# Mutating a minibinder against Peptidase M35

The target is Peptidase M35 from Caballeronia, or possibly one domain of it.

Target sequence: MERELFEVHSSMTNTIEGSSVIIDVNTERICPNMTNKEFREMAERLIGWANVLLRRRLDDLRRNDAKTKERMRKWFGRDDATTRAYLLDGFTKVSAVMSDLKPTHLIRVGSDEDRALGCAPNVNNLDGEAAHVCSPNIQNRRIAIGLQFCNVLTDYREFQDSRVSTLIHEVTHFGDTFASGDPRYVISTPLALWGQSNQDLALKNADSLAAFVIYDEKQP

Starting binder: MSEAEKEALKLEEIADILIFIVDDFFPELDELDIHAELSGGKVTIKAVAHVEGKKERLKVKFDKDLSLEEVEEKLRIKVKELSEAYKAQ

In silico complex, binder last:
Amino acid sequence: MERELFEVHSSMTNTIEGSSVIIDVNTERICPNMTNKEFREMAERLIGWANVLLRRRLDDLRRNDAKTKERMRKWFGRDDATTRAYLLDGFTKVSAVMSDLKPTHLIRVGSDEDRALGCAPNVNNLDGEAAHVCSPNIQNRRIAIGLQFCNVLTDYREFQDSRVSTLIHEVTHFGDTFASGDPRYVISTPLALWGQSNQDLALKNADSLAAFVIYDEKQP
Amino acid sequence: MSEAEKEALKLEEIADILIFIVDDFFPELDELDIHAELSGGKVTIKAVAHVEGKKERLKVKFDKDLSLEEVEEKLRIKVKELSEAYKAQ
């Protein structure tokens, strides 16, 4: 018999005796190259580093010094008050989500939990995907982890994509943070130059937002 | 947030606690299935741990009013017992 599939959370009702609240949780192996214990210990570190970097950028945006204005110009081509306010608001929301994130919120791309989120995952591209979220599902905050995250990305890189930058990237997609899209991939100097020429798109681009947080920063 | 939603979040916290405890005692864990139910003022936890091709099962029941710290202690005792029985095989 095939294993029965469950939603991550239970149905809730009720007012009186006879009511029940039920949850069913299945924790399949997230990455094939490590145990789930190893994965969750790693995830805890990555989330912690992301939180430190987000706090630094929020502090930077509040101070609004010359270095911060230069960083805004690098990634978005603008350093005006409207851009600063937009980034401060969005990164405050990203920081709130990231600070509440637990390793168990990270699930496997193509798992039953991923399918239950209410978005249709692209199961045909499991090998080429680092991660995804279901943007409207802000109650569960699941990040689905793909094989690129497991086998290709390193934990942290100052100038390129990493597991840390991927987590930040994914949190910017949630509808109540930046609701970002992906018009341009790959944290790099070309991405910064693209953002300077495509400013409105860059402010809604997940990798540009992640780059603003992590670029040229030593591992916390 | 409704009371049912608050109760579901508490059950999710309990499941998270169990996941981390099982990881500590079973580092070669392949998969963990958890069924948590709150009914009639009691929480019932049933879990199946898949370890090295074997299935290890546990069931715990307790009053819904226990603190999460008390719940963690109960779960840790049960998982430790399961781990000791597993190693004796």

Every structure and outcome described here comes from computational prediction, not measurement.

## Round 1: p.Glu37Arg

The mutation p.Glu37Arg is computed to be unfavorable. Glu37, on the binder's first strand, rests against the target's Ser20 and Ile22, but with arginine the complex cannot be placed reliably. Those neighbors are uncharged, so the contacts do not explain the preference for glutamate.

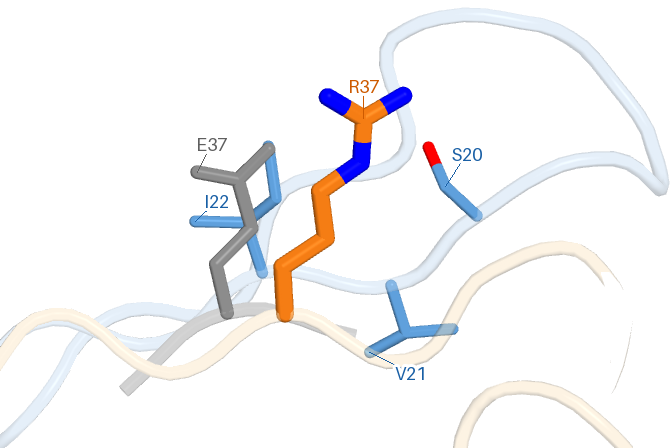
The site of p.Glu37Arg by target Ser20, Val21 and Ile22, with the old side chain gray, the new one orange and target residues blue. Dashes in these pictures mark polar contacts in a single prediction; only those that persist from model to model count as bonds in the text.

## Round 2: p.Asp33Ala

The computed effect of p.Asp33Ala is unfavorable. Asp33, on the same strand, hydrogen-bonds to target Asn26. Alanine's side chain cannot do that, but the variant's position is too uncertain to single out this bond as the cause.

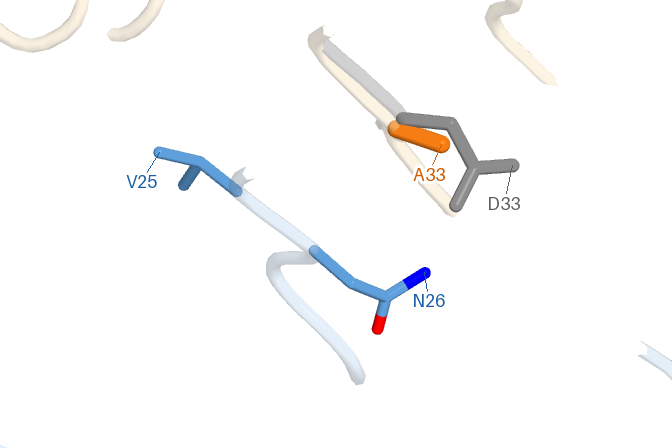
The p.Asp33Ala variant laid onto the earlier pose, with target Val25 and Asn26.

## Round 3: p.Phe20Leu

In the first helix, p.Phe20Leu is computed to be strongly favorable and becomes the working design. Phenylalanine lies against target Arg40 and Pro103, whereas leucine meets Arg40 and Thr104. A smaller, still hydrophobic side chain probably lets the helix settle better.

Nearby, binder Asp23 gains a hydrogen bond to target Asn36, and binder Pro27 reaches target Thr35. Binder Ile19 leaves Arg40, and binder Asp24 loses its salt bridge to target Lys37.

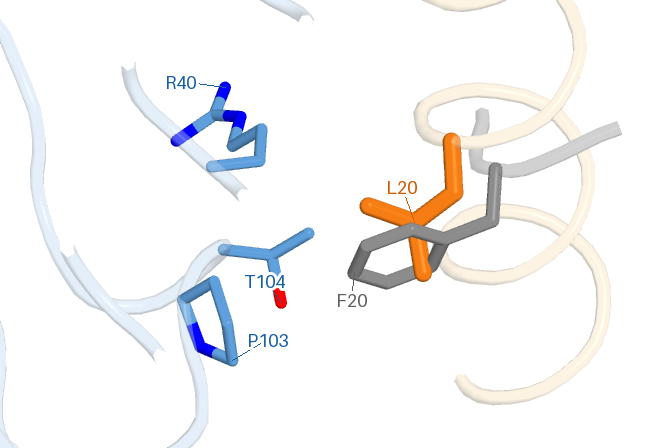
The site of p.Phe20Leu, with target Arg40, Pro103 and Thr104.

## Round 4: p.Leu20Ala

Shortening that side chain with p.Leu20Ala is computed to be unfavorable. Alanine only grazes target Arg40 and misses Thr104, while binder Glu5 and Ala8 lose touch with target Met12. Leucine appears to be a useful middle size between alanine and phenylalanine.

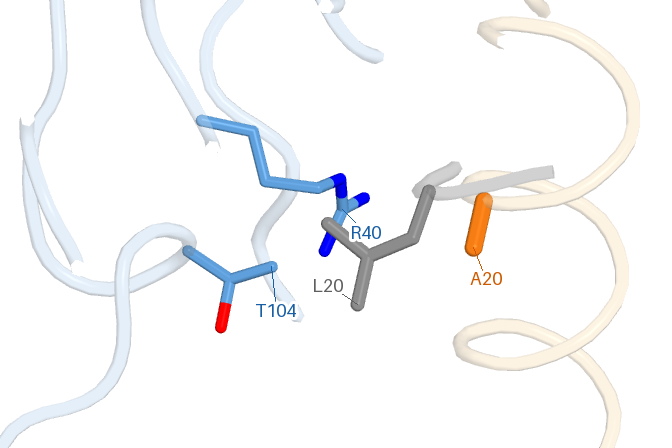
The site of p.Leu20Ala, with target Arg40 and Thr104.

## Round 5: p.Leu11Gln

For p.Leu11Gln, the computed result is strongly unfavorable. Leu11, in the first helix, sits against target Val21 and Ile23, and the glutamine variant yields no dependable binding arrangement. A polar amide is probably a poor partner for these hydrophobic side chains.

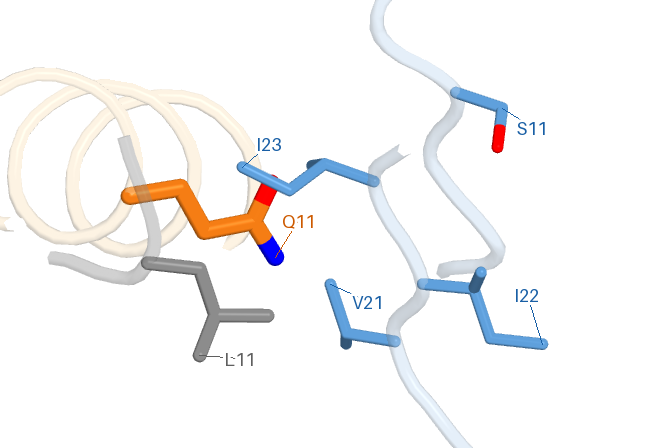
The p.Leu11Gln variant laid onto the earlier pose, with target Ser11, Val21, Ile22 and Ile23.

## Round 6: p.Glu31Arg

The charge reversal p.Glu31Arg is computed to be favorable and joins the working design. Glu31, early in the binder's first strand, hydrogen-bonds to target Asn26 and lies against target Glu28, another negative residue. Arginine still touches Asn26 and forms salt bridges with target Glu28 and Asp112. Replacing likely repulsion with attraction plausibly explains the gain.

It comes despite binder Glu5 and Ala8 leaving target Met12, and binder Asp33 losing its hydrogen bond to Asn26. That bond therefore seems dispensable, which leaves round 2 unexplained.

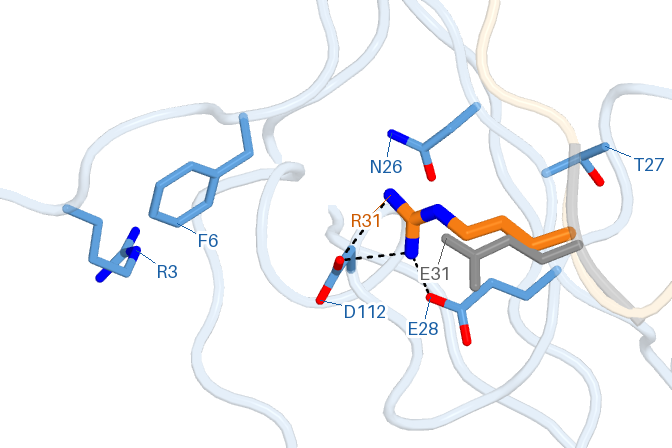
The site of p.Glu31Arg, with target Arg3, Phe6, Asn26, Thr27, Glu28 and Asp112.

## Round 7: p.Glu37Val

Back at position 37, p.Glu37Val is computed to be strongly unfavorable. In place of glutamate's contacts with target Ser20 and Ile22, there is no trustworthy docking to inspect. Valine generally suits strands and hydrophobic neighbors, but those tendencies are not enough here.

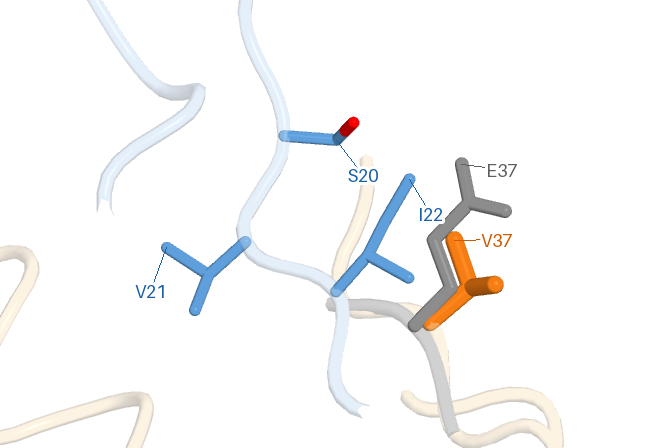
The p.Glu37Val variant laid onto the earlier pose, with target Ser20, Val21 and Ile22.

## Round 8: p.Ser39Lys

The mutation p.Ser39Lys is computed to be about neutral, and the working design keeps serine. Both residues touch target Ser20 from the far end of the binder's strand. This edge of the interface seems to have room for a long, charged side chain without rewarding it.

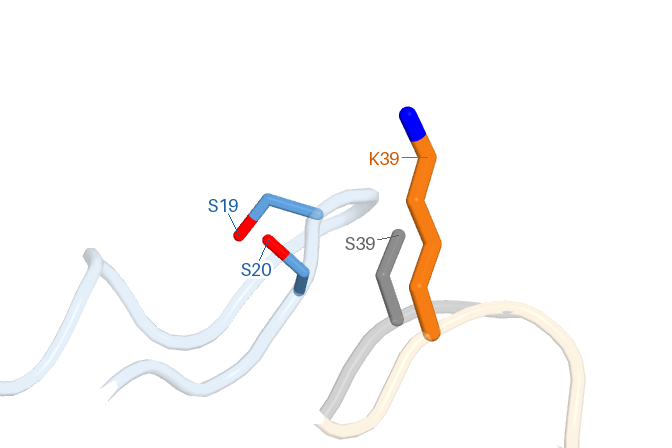
The site of p.Ser39Lys, with target Ser19 and Ser20.

## Round 9: p.Glu12Asp

With p.Glu12Asp, the computed outcome is essentially unchanged, so Glu12 stays. This helix residue contacts target His9 and Ile23 and hydrogen-bonds to the backbone of target Ser10. The shorter aspartate merely brushes target Ile23, Val25 and Arg142, while binder Glu5 regains target Met12. Glutamate's contacts may contribute little, or their loss may be offset.

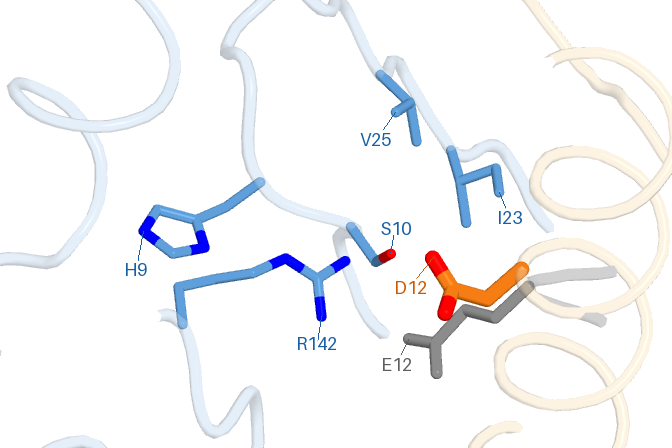
The site of p.Glu12Asp, with target His9, Ser10, Ile23, Val25 and Arg142.

## Round 10: p.Glu37Asp

The same shortening on the strand, p.Glu37Asp, is computed to be strongly unfavorable. The complex again becomes uncertain, so negative charge alone cannot replace glutamate beside target Ser20 and Ile22. Length may matter, since valine and aspartate fare worse than arginine, but the contacts cannot establish this.

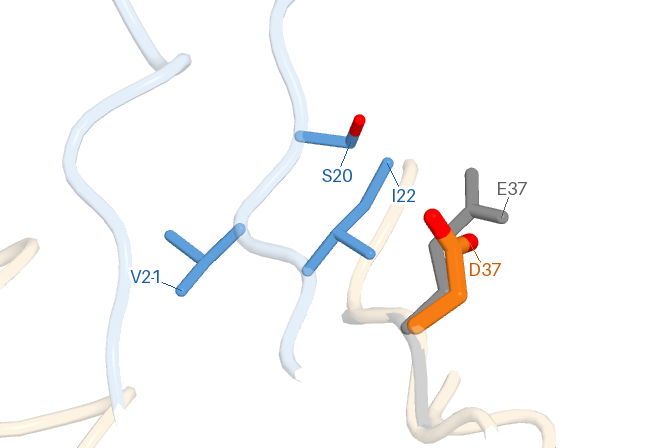
The p.Glu37Asp variant laid onto the earlier pose, with target Ser20, Val21 and Ile22.

## Round 11: p.Pro27Phe

In the loop between the binder's helix and strand, p.Pro27Phe is computed to be strongly unfavorable. Proline rests on target Thr35, whereas the phenylalanine variant has no reliable placement. Proline's ring restricts the backbone and may shape this turn, or the aromatic replacement may simply be too bulky.

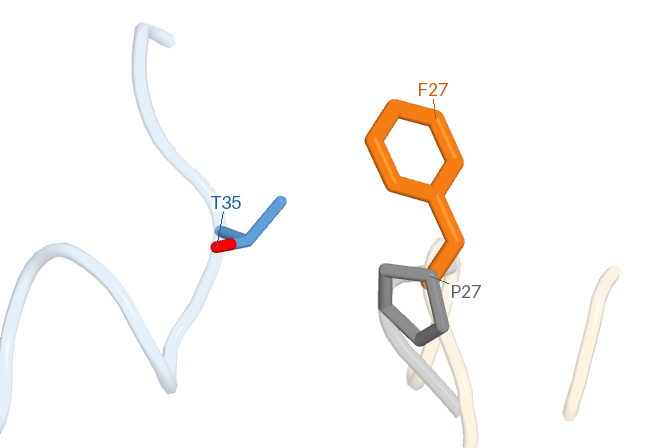
The p.Pro27Phe variant laid onto the earlier pose, with target Thr35.

## Round 12: p.Asp16Leu

The computed effect of p.Asp16Leu is strongly unfavorable. From the helix, Asp16 forms a salt bridge with target Lys102 and a hydrogen bond with target Thr104. Leucine touches Thr104 but can make neither bond. Binder Ile19 and Leu20 also leave Thr104, and binder Asp23 leaves target Asn36.

New bonds from binder Asp30 to target Arg29 and from binder Leu32 to target Thr27 do not compensate. Aspartate probably helps hold the helix in place.

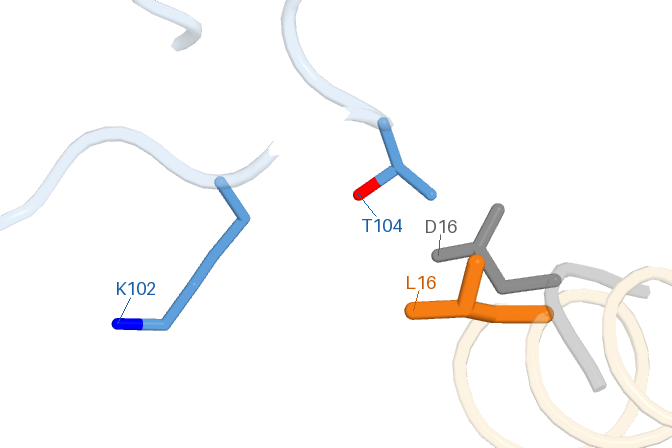
The site of p.Asp16Leu, with target Lys102 and Thr104.

## Round 13: p.Leu32Asn

On the strand, p.Leu32Asn is computed to be strongly unfavorable. Leu32 pairs backbone to backbone with target Thr27, and asparagine keeps that bond and adds another to Thr27. Yet the binder shifts: its Pro27 leaves target Thr35, and its Arg31 loses target Asn26 and Asp112. Leucine may support the binder's own hydrophobic packing in a way asparagine cannot.

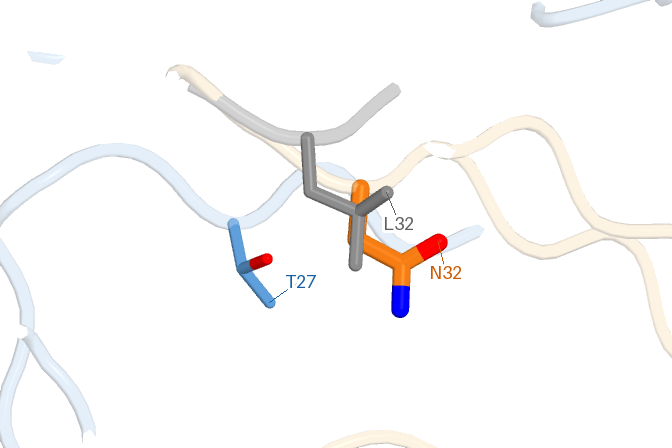
The site of p.Leu32Asn, with target Thr27.

## Round 14: p.Asp16Tyr

An aromatic residue at position 16, p.Asp16Tyr, is computed to be strongly unfavorable. Tyrosine touches target Thr104 but, despite its hydroxyl, reproduces neither aspartate's hydrogen bond there nor its salt bridge to target Lys102. Binder Ile19, Asp23 and Pro27 lose target Thr104, Asn36 and Thr35 respectively, although binder Asp30 gains a salt bridge to target Arg29. As in round 12, the site seems to prefer a compact, charged hydrogen-bond acceptor.

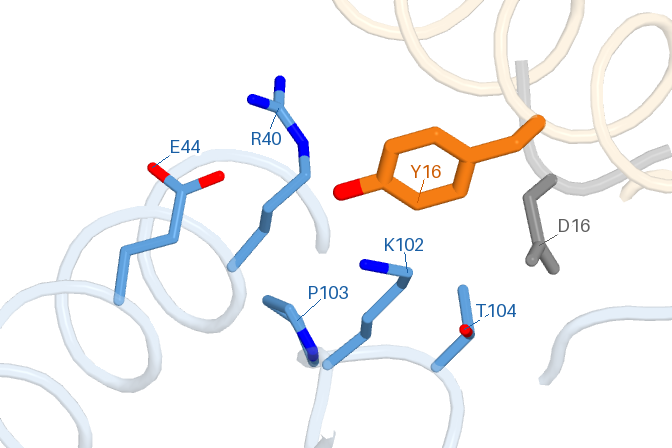
The site of p.Asp16Tyr, with target Arg40, Glu44, Lys102, Pro103 and Thr104.

## Round 15: p.Leu29Ala

In the loop, p.Leu29Ala is computed to be favorable and is carried into the working design. Both leucine and alanine only skim target Arg29, so direct contact does not explain the gain. Elsewhere, binder Ile19 and Asp23 now lie against target Arg40 while binder Leu20 leaves it, and binder Ser39 hydrogen-bonds to target Ser20. A smaller loop residue may let the helix and strand adjust.

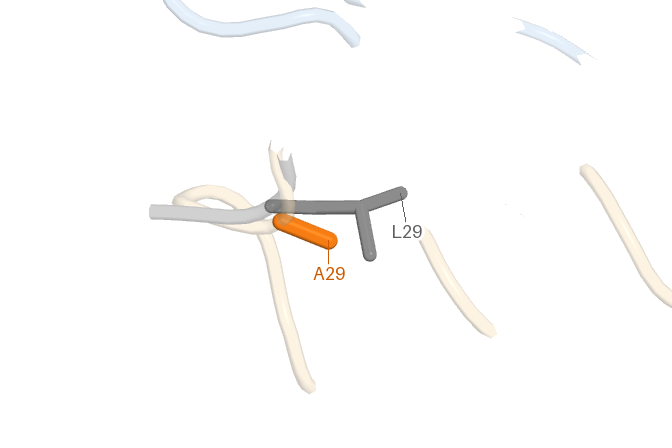
The site of p.Leu29Ala, with no target residue close enough to be drawn.

## Round 16: p.Ala36Asn

For p.Ala36Asn, the computed outcome is strongly unfavorable. Ala36, on the strand, lies against target Ile23 and pairs with its backbone. Asparagine pairs with target Val21 instead, suggesting that the strands slip out of register.

The displaced binder gains contacts with target Val25, Thr27 and Arg40. However, its Glu7 leaves target Val21, its Leu11 leaves Ile23, and its Asp16 loses the hydrogen bond to target Thr104. Asparagine is probably too large or too polar for this spot.

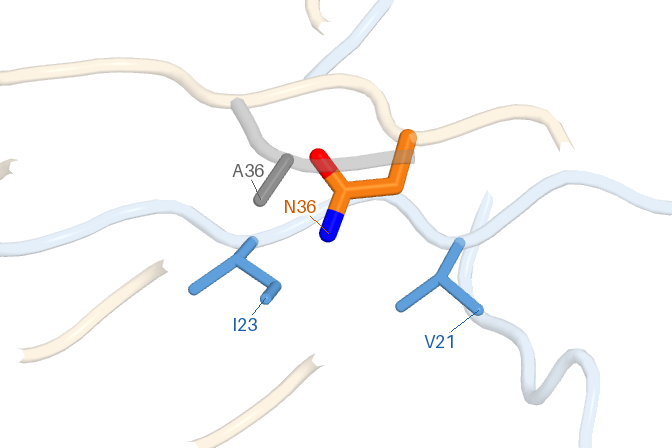
The site of p.Ala36Asn, with target Val21 and Ile23.

## Round 17: p.Leu11Tyr

Enlarging position 11 with p.Leu11Tyr is computed to be strongly unfavorable. Tyrosine meets target Val21 and Ile23 as leucine does, but the binder moves. Its Glu7 loses Val21, its Glu37 loses target Ile22, and its Ser39 no longer hydrogen-bonds to target Ser20. Taken with round 5, this suggests that the patch needs both hydrophobicity and a suitable size.

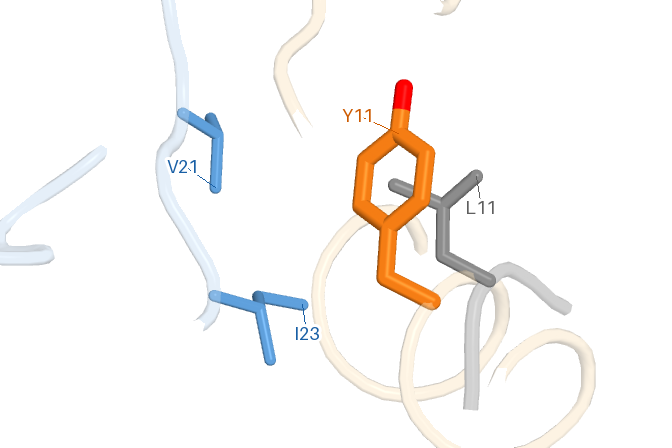
The site of p.Leu11Tyr, with target Val21 and Ile23.

## What this target wants from a binder

The best design combines p.Phe20Leu, p.Leu29Ala and p.Glu31Arg. It is computed to be far more favorable than the start, and its interface is predicted with confidence.

Final binder: MSEAEKEALKLEEIADILILIVDDFFPEADRLDIHAELSGGKVTIKAVAHVEGKKERLKVKFDKDLSLEEVEEKLRIKVKELSEAYKAQ

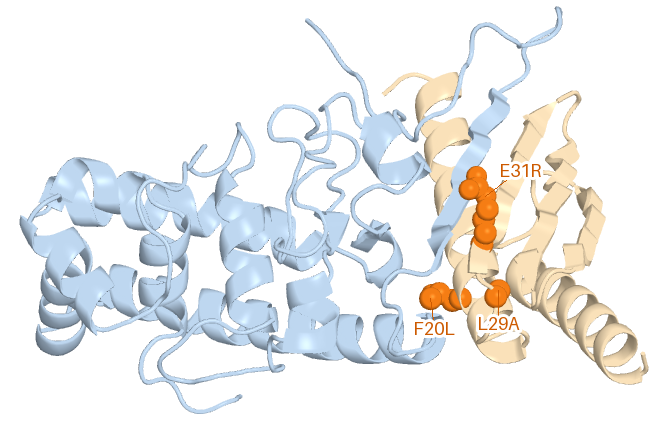
The final complex, with the target pale blue, the binder pale orange and the side chains that differ from the start as orange spheres.

The predictions favor a binder strand paired along the target's strand. The backbones of binder Asp30, Leu32, Ile34, Ala36 and Leu38 bond to target Arg29, Thr27, Val25, Ile23 and Val21 respectively. Along the binder's strand, they favor leucine at 32, a small nonpolar residue at 36, and a positive side chain at 31 facing target Glu28 and Asp112. Asp33 and Glu37 are worth keeping, though the reasons are unclear.

On the binder's helix, the predictions favor medium-sized hydrophobic residues at 11, against target Val21 and Ile23, and at 20, against target Thr104. They favor aspartate at 16, whose hydrogen bond to Thr104 persists in the final model although its salt bridge to target Lys102 does not. Binder Asp23 and Asp24 complement target Arg40 and Lys37, but are not tested by mutation. In the loop, proline is preferred at 27 and alanine at 29, while positions 12 and 39 tolerate the changes tried.

The predictions argue against aromatic bulk at binder positions 11, 16, 20 and 27, polar amides at 11, 32 and 36, and trading the polar bonds of Asp16 for hydrophobic contact.